# Fitting an antibody to a MarR family regulator

The surface this antibody covers is mostly loops, with a stretch of helix and a little strand. It is rich in arginine and lysine, with tryptophan, leucine and histidine among them. It belongs to a MarR family transcriptional regulator from Actinomycetes.

The target sequence: MAEKHRVRLARVYTEPESGEGQRVLADRLWPRGLKKTDPRVGQWLPAVAPSTELRHWYDHKPERFDEFAARYTHELQSGEEAAALDELRSLVSAGPVTLVTATRDVELSHLTVLAKLLG

The starting antibody Fv: VH: EVQLVESGAEVKKPGSSVKVSCKASGYNFTRDGIHWVRQAPGQGLEWMGGIDFPPDTTYYAQKFQGRVTITADESTSTAYMELSSLRSEDTAVYYCARIGEYNPYVMDVWGQGTTVTVSS VL: QSALTQPASVSGSLGQSVTISCTGTSSDVRFGDLLSWYQQHPGKAPNLMIYEGLRASGVSNRFSGSKSGNTASLTISGLQAEDEADYYCSSVDEDYNTVFGGGTKLTVL

Predicted starting complex, target first:
Amino acid sequence: MAEKHRVRLARVYTEPESGEGQRVLADRLWPRGLKKTDPRVGQWLPAVAPSTELRHWYDHKPERFDEFAARYTHELQSGEEAAALDELRSLVSAGPVTLVTATRDVELSHLTVLAKLLG
Amino acid sequence: EVQLVESGAEVKKPGSSVKVSCKASGYNFTRDGIHWVRQAPGQGLEWMGGIDFPPDTTYYAQKFQGRVTITADESTSTAYMELSSLRSEDTAVYYCARIGEYNPYVMDVWGQGTTVTVSS
Amino acid sequence: QSALTQPASVSGSLGQSVTISCTGTSSDVRFGDLLSWYQQHPGKAPNLMIYEGLRASGVSNRFSGSKSGNTASLTISGLQAEDEADYYCSSVDEDYNTVFGGGTKLTVL
């Protein structure tokens, strides 16, 4: 039996594949180069993204990832981020989801944190 | 100390081309984009296009599509903008600018500008 | 094309506050989040001041940005002579063009 409700991660610029399920863009900022109607985005859920201040502090520095993950997980416990995470959980319970980001280093992105919380 | 240093001023005749260089230093050239903005005398800023994640993706403003070519050379950390079929209204200062890592739509470091004068 | 409208000029006296407006024609909140402000002194390149509501590195806390609906505002308090410059707002249109407002000349009296 295939793994149901598995959360996949990808860069938003990759072409959708059959079987990947619902794509969800989890970035606060819209990806440069994609029109509003581009199917690679799927659903845009910017409220689930890290706060602007946290994103700037992290600056994609690998040595900061563990602290980033802890602070982001904390942000996701209240407010608009918590509500957006609940919406994302509903999507995952309904079927496969692929989280997408414009970030080049997907493994060091906030998507890795979301995947752990959803899985 | 992130810096962008542009090539020197140019005087060109109508119908010719100009190629402006933008040499980057003080950061990893392959992580950030270089975009081009011009400013005609007494006028505002006008975005021309850019290259993101050099040399991955190139964008051109519709107004300049077909006349502008933007390229980059990773080995020299240099971006280039070439504008062809020059007209007198292309007289302007041409800036290169880095797209910062925090926001792909924000130009956080600018070159000093290159004056291009098109006259017969 | 420019979708951002700024007043052509504003003025204020030394030590006072001034606000420069930037109004979009589209109600796209996502593009409002991409709004930034640049300062340009005569003969110089533009300099980033505000983005995503945050001051750029090295920018005085006399500068602040705010947004309400389709209008963004740059507020400069404690005006100083060196604040006399042109100010541009910037955002992104539907076709991923970077768009600048027409610019506002600030005169310090």

All structures here come from models, and all effects on binding are predicted from them, not measured.

Binder residues carry H: for the heavy chain or L: for the light, while target residues have no prefix, so H56 is a target histidine. Numbering runs sequentially along each chain and follows no antibody scheme. Each trial starts from the best design so far and is compared with it.

## Around the target's R32 loop and its neighbours

What happens with Y to M at position H:59, in CDR-H2? The modelled interface holds level, and the starting design stays. The tyrosine lies against R32 and G33, whereas methionine reaches only R32. New packing elsewhere, against Y13 and R104, brings no net benefit.

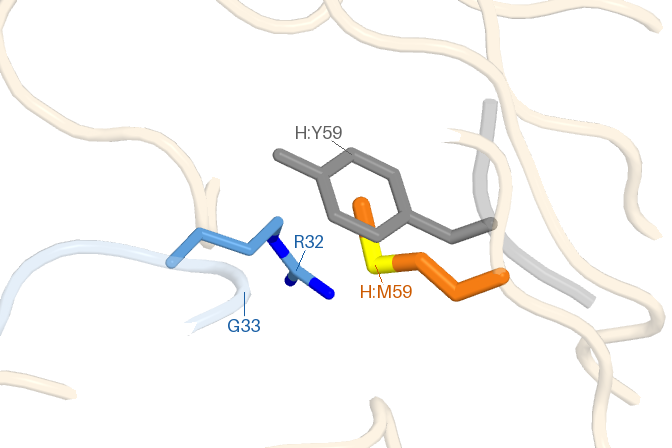
Y to M at position H:59 is shown beside R32 and G33, with the old side chain gray, the new one orange and target residues blue. These views use one predicted model apiece and draw its polar contacts as dashes; the text goes by what most predictions agree on, which may be fewer bonds.

What about L to D at position L:54 together with E to R at position L:94? This is a poorer predicted binder and is set aside. In CDR-L2, L:L54 rests on T52 and H56, while L:E94 in CDR-L3 only grazes K36. Replacing hydrophobic packing with a charge may be costly, but the variant cannot be placed reliably on the target, and neither substitution can be singled out.

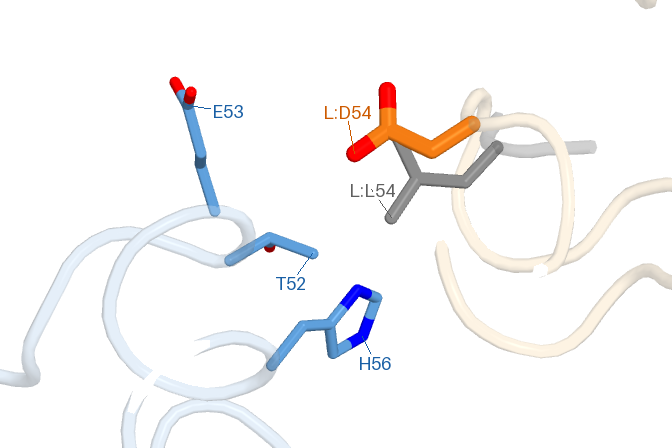
L to D at position L:54 appears with target T52, E53 and H56.

How does CDR-L3 take E to I at position L:94 with Y to F at position L:96? Predicted binding is about the same, and neither is kept. The isoleucine finds no lasting contact. Phenylalanine, lacking the hydroxyl, gives up hydrogen bonds to W30 and the L34 backbone, yet still packs against both residues. Hydrogen bonds gained by CDR-H2 may compensate.

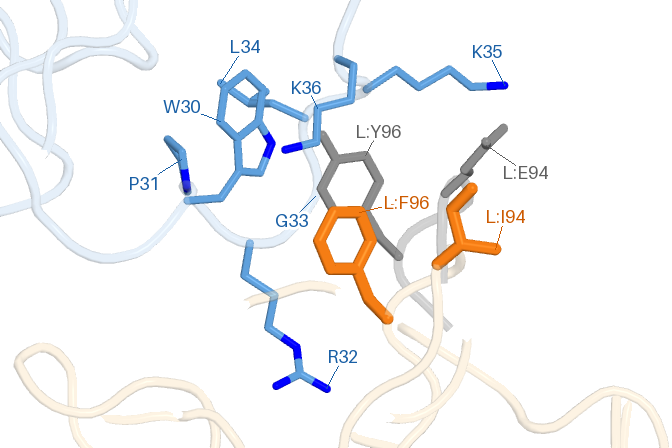
Y to F at position L:96 and E to I at position L:94 are shown with target W30 through K36.

Does T to V at position H:30, in CDR-H1, matter? The modelled interface is no better or worse, so threonine stays. Its hydrogen bond to R104 comes from the backbone, which valine supplies equally well.

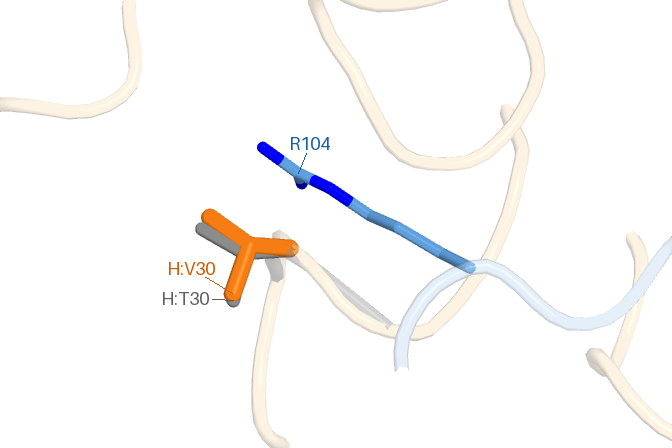
T to V at position H:30 is shown near target R104, with the old binder laid onto the new pose.

And if Y to F at position L:96 comes with D to V at position H:56? The modelled interface improves, and both substitutions are carried forward. L:F96 packs against W30 and K36, while position H:56, in CDR-H2, has no stable contact before or after. Elsewhere, L:R30 loses its close approach to the like-charged K36, and the heavy chain gains packing on Y13 and R104. These shifts may help, but phenylalanine brought no gain with its earlier partner, so the credit stays with the pair.

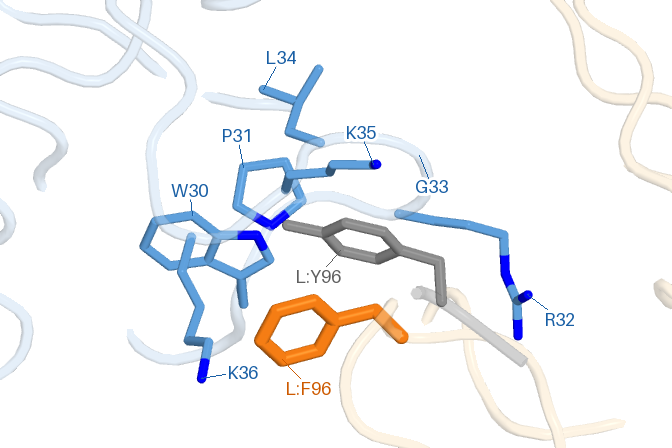
Y to F at position L:96 is drawn with target W30 through K36.

## Between the target's helix and R104

What comes of larger rings, P to Y at position H:54 and Y to W at position H:102? Predicted binding hardly moves, and the pair is dropped. H:Y54 repeats the proline's backbone hydrogen bond to R11 and its packing on R104. In CDR-H3, tryptophan keeps the contacts with R55 and H60 and adds Y58, but other heavy-chain packing is lost.

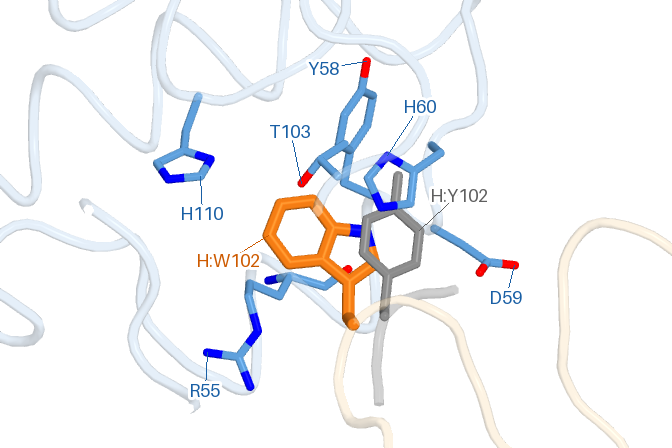
Y to W at position H:102 is shown among target R55, Y58, D59, H60 and T103.

Suppose we make R to Y at position H:31 and V to D at position L:92? The result is a comparable predicted binder, and is not adopted. The tyrosine still lies against R104, though the backbone hydrogen bond goes. The CDR-L3 aspartate forms a salt bridge with R32 where valine had no stable contact. Lost packing, including H:H35 on R32 and L:F96 on W30, may offset it.

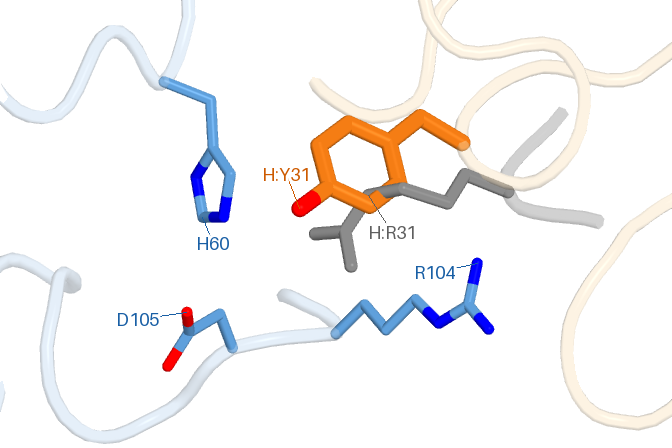
R to Y at position H:31 appears with target H60, R104 and D105.

What if R to Y at position H:31 is paired with V to I at position L:29? The modelled interface again holds steady, leaving the best design so far unchanged. Here tyrosine preserves both the packing and the backbone hydrogen bond with R104, suggesting that a ring can stand in for arginine's long chain. At L:29, in CDR-L1, neither residue steadily touches the target.

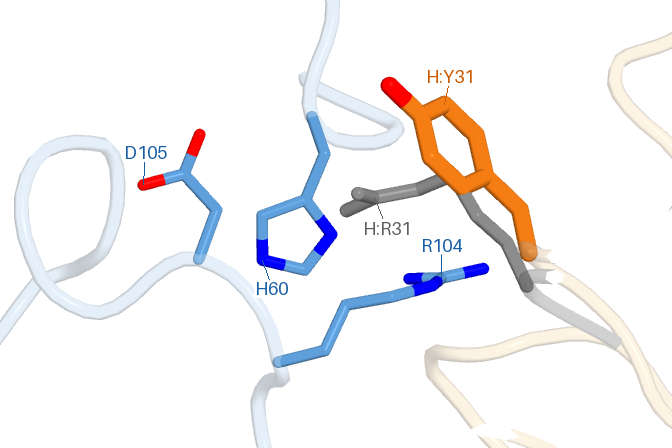
Target H60, R104 and D105 are drawn around R to Y at position H:31.

How do P to Y at position H:104 and E to Y at position L:52 fare? The modelled interface deteriorates, and both are discarded. H:Y104 keeps the backbone hydrogen bond to R32 and reaches D27, L29, W30 and A102, but loses the proline's packing on R32. L:Y52 packs on L29 and T52 without the glutamate's salt bridge to R55 or hydrogen bond to H56. The new contacts apparently fail to repay those losses, though either substitution could be responsible.

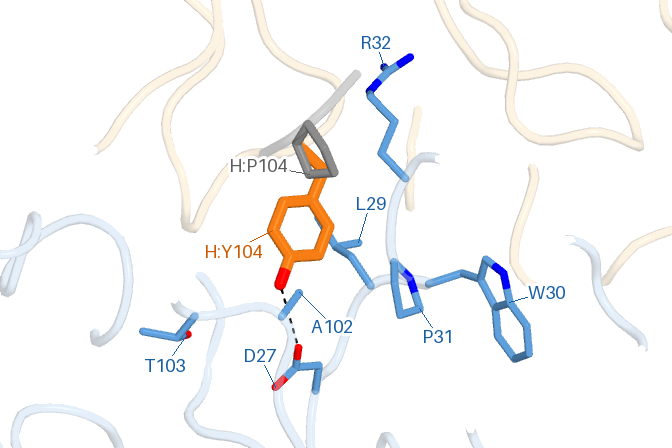
P to Y at position H:104 is shown with target D27, L29, W30, R32 and A102.

## The rim near L29, K36 and R104

What follows from V to Y at position L:29 and D to N at position L:33, both in CDR-L1? Predicted binding stays much as it was, and neither is retained. The tyrosine gains contact with K36 as L:F96 loses it, perhaps an even exchange. Asparagine, like aspartate, only brushes R28 and L29.

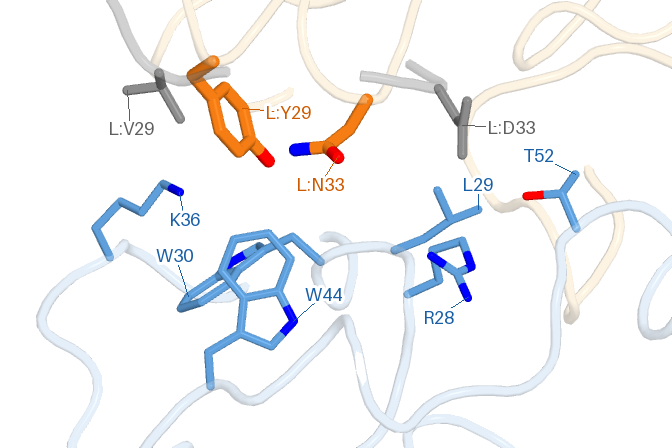
D to N at position L:33 and V to Y at position L:29 appear with target R28, L29, W30 and K36.

Would P to Y at position H:54 with D to G at position L:33 change matters? The modelled interface comes out about equal, so the pair is left behind. Tyrosine retains the proline's contacts and adds packing on R11. Glycine still skims L29, suggesting that the aspartate side chain contributes little directly.

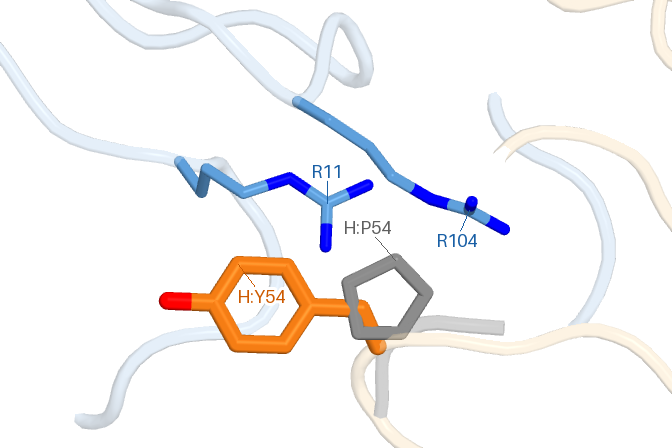
P to Y at position H:54 is drawn beside target R11 and R104.

What does D to H at position H:32 do alone? It gives a better predicted binder, which becomes the best design so far. Both side chains at this CDR-H1 position merely graze R104. Meanwhile L:L54 gains packing on T52, and H:E101 loses its contacts with T103 and R104. The gain belongs to this substitution, but the contacts do not explain it.

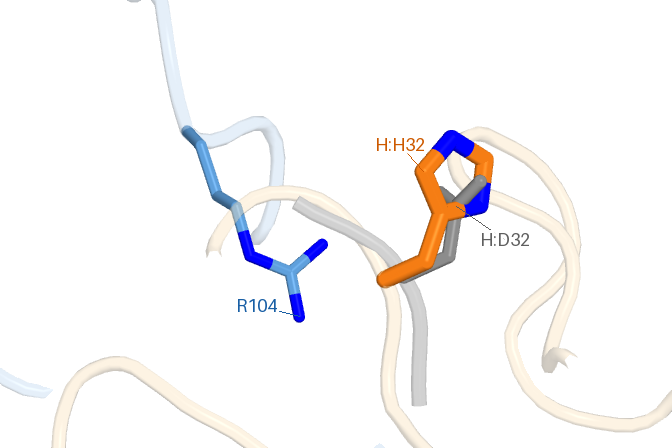
D to H at position H:32 is shown near target R104.

Next door, what is the effect of R to S at position H:31? The modelled interface deteriorates, and arginine stays. Serine keeps the backbone hydrogen bond to R104 but no longer packs against it. Tyrosine kept that packing and was tolerated in its paired trials, so the likely need is for a side chain large enough to lie along R104, whether charged or not.

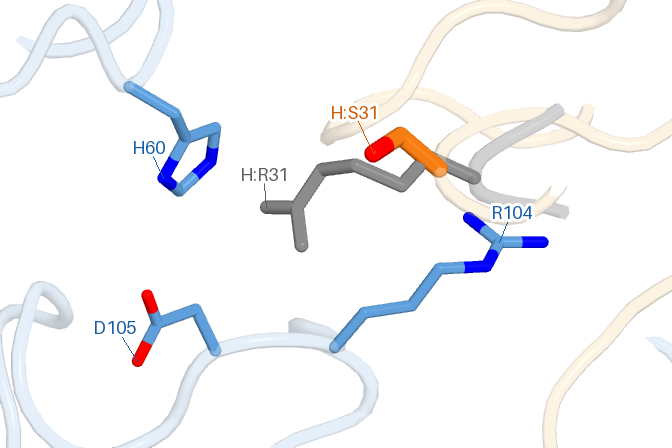
R to S at position H:31 appears with target H60, R104 and D105.

What should we expect from D to W at position L:33 with V to T at position L:92? The modelled interface improves, and both are carried forward. The old residues lightly touch L29 and R32 respectively, and the new ones make no lasting contact. Elsewhere, H:D52 gains a salt bridge to R32 and L:R30 packs on W30 and K36, while L:D95 loses its salt bridge to K35. The benefit may be indirect, through loop positioning, and cannot be assigned to either substitution.

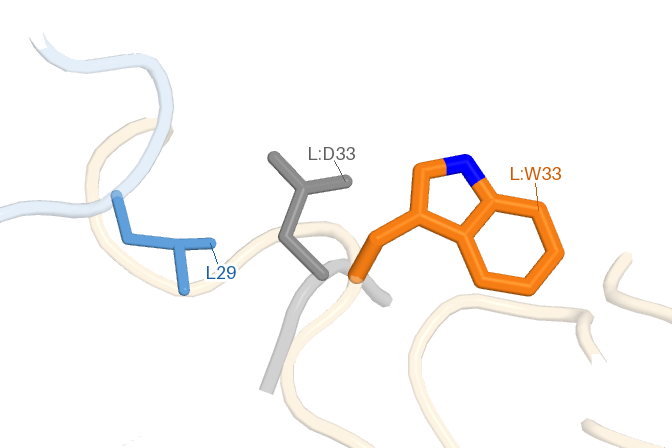
D to W at position L:33 is drawn with target L29.

## CDR-H2 and CDR-H3 against the target

How does P to Y at position H:54 do alongside T to I at position H:57? Together they make a better predicted binder, now the best design so far. Tyrosine preserves the contacts with R11 and R104, and isoleucine just reaches Y13, R32 and G33, where threonine had no stable contact. L:L34 gains packing on L29, while H:D52 loses its salt bridge. The tyrosine's earlier neutral pairings hint that isoleucine matters, but the rest of the binder has changed too.

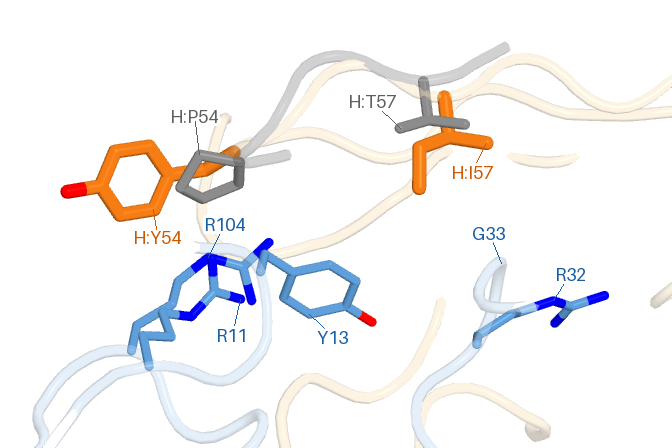
P to Y at position H:54 and T to I at position H:57 are shown with target R11, Y13, R32, G33 and R104.

What about D to E at position H:52 and Y to R at position H:102? The variant is a poorer predicted binder and is not kept. Glutamate loses the aspartate's faint contact with R32. Arginine keeps the contacts with R55 and H60 and adds a salt bridge and hydrogen bond to D59, but gives up packing on T103. A new charge pair may not repay the cost of shedding water, although this trial cannot separate the substitutions.

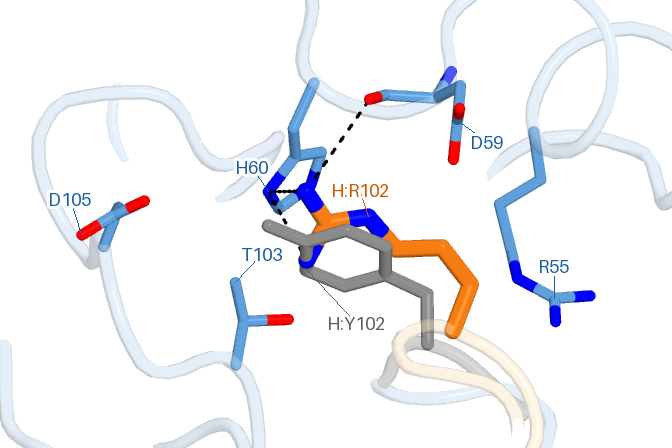
Y to R at position H:102 appears among target R55, D59, H60, T103 and D105.

What happens with I to W at position H:99 and T to Q at position L:92? The modelled interface deteriorates sharply, and both are rejected. Each original residue only grazes R32. Tryptophan now packs against it, glutamine has no stable contact, and packing is lost from H:R31 on R104 and from L:R30 on W30 and K36. Added bulk near R32, from either or both, plausibly shifts the binder away from its other contacts.

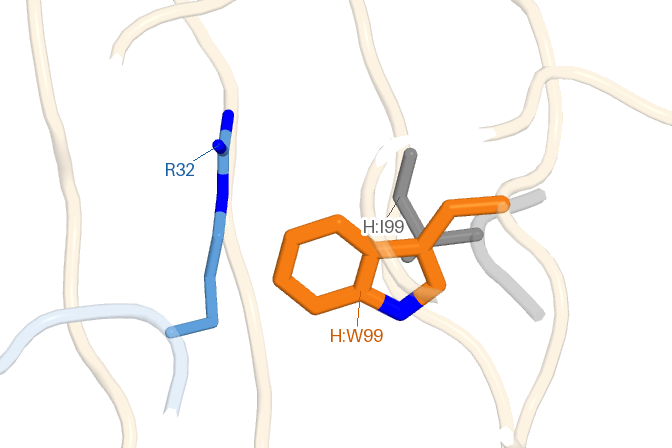
I to W at position H:99 is shown beside target R32.

## The whole interface

The best design overall is the one that adds H:Y54 and H:I57 to the earlier H:V56, L:F96, H:H32, L:W33 and L:T92. It is a far better predicted binder than the start, and its interface is modelled with confidence.

Its sequence: VH: EVQLVESGAEVKKPGSSVKVSCKASGYNFTRHGIHWVRQAPGQGLEWMGGIDFYPVITYYAQKFQGRVTITADESTSTAYMELSSLRSEDTAVYYCARIGEYNPYVMDVWGQGTTVTVSS VL: QSALTQPASVSGSLGQSVTISCTGTSSDVRFGWLLSWYQQHPGKAPNLMIYEGLRASGVSNRFSGSKSGNTASLTISGLQAEDEADYYCSSTDEDFNTVFGGGTKLTVL

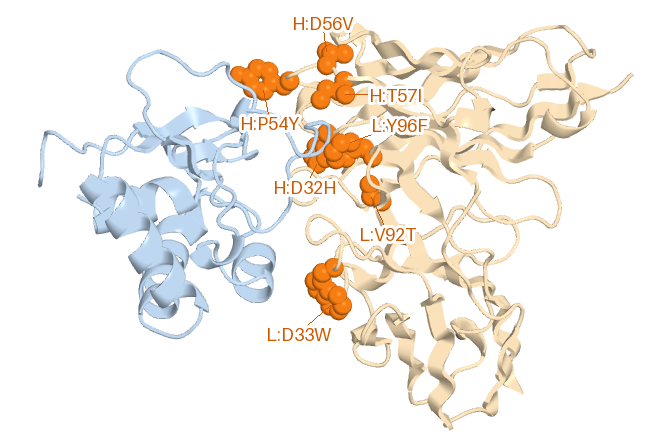
The whole final complex is shown with the target pale blue, the binder pale orange and the side chains that differ from the start as orange spheres.

What, then, does this target want? The predictions favor surrounding R32 with packing and hydrogen bonds, supplied by the rings of H:Y59, H:P104, H:Y105 and L:F96 and the small polar L:T98. L:F96 also covers W30, and manages without a hydroxyl. At the helix, they favor an acid at L:52 facing R55, hydrophobic packing from L:L54 and L:Y51, and an aromatic residue at H:102 against nearby H60. Around R104, they favor backbone hydrogen bonds supported by a large side chain at H:31.

At the margins, each predicted gain includes a change to a residue with little or no target contact, often an aspartate. Removing the charge is not sufficient, since asparagine and glycine at L:33 bring no gain in their pairings.

The predictions argue against shrinking H:31 to serine. Less certainly, because those substitutions come in pairs, they also discourage putting charges in place of the packing residues at L:54 and H:102, giving up the salt bridge to R55, and above all crowding R32 with bulk at H:99 and L:92.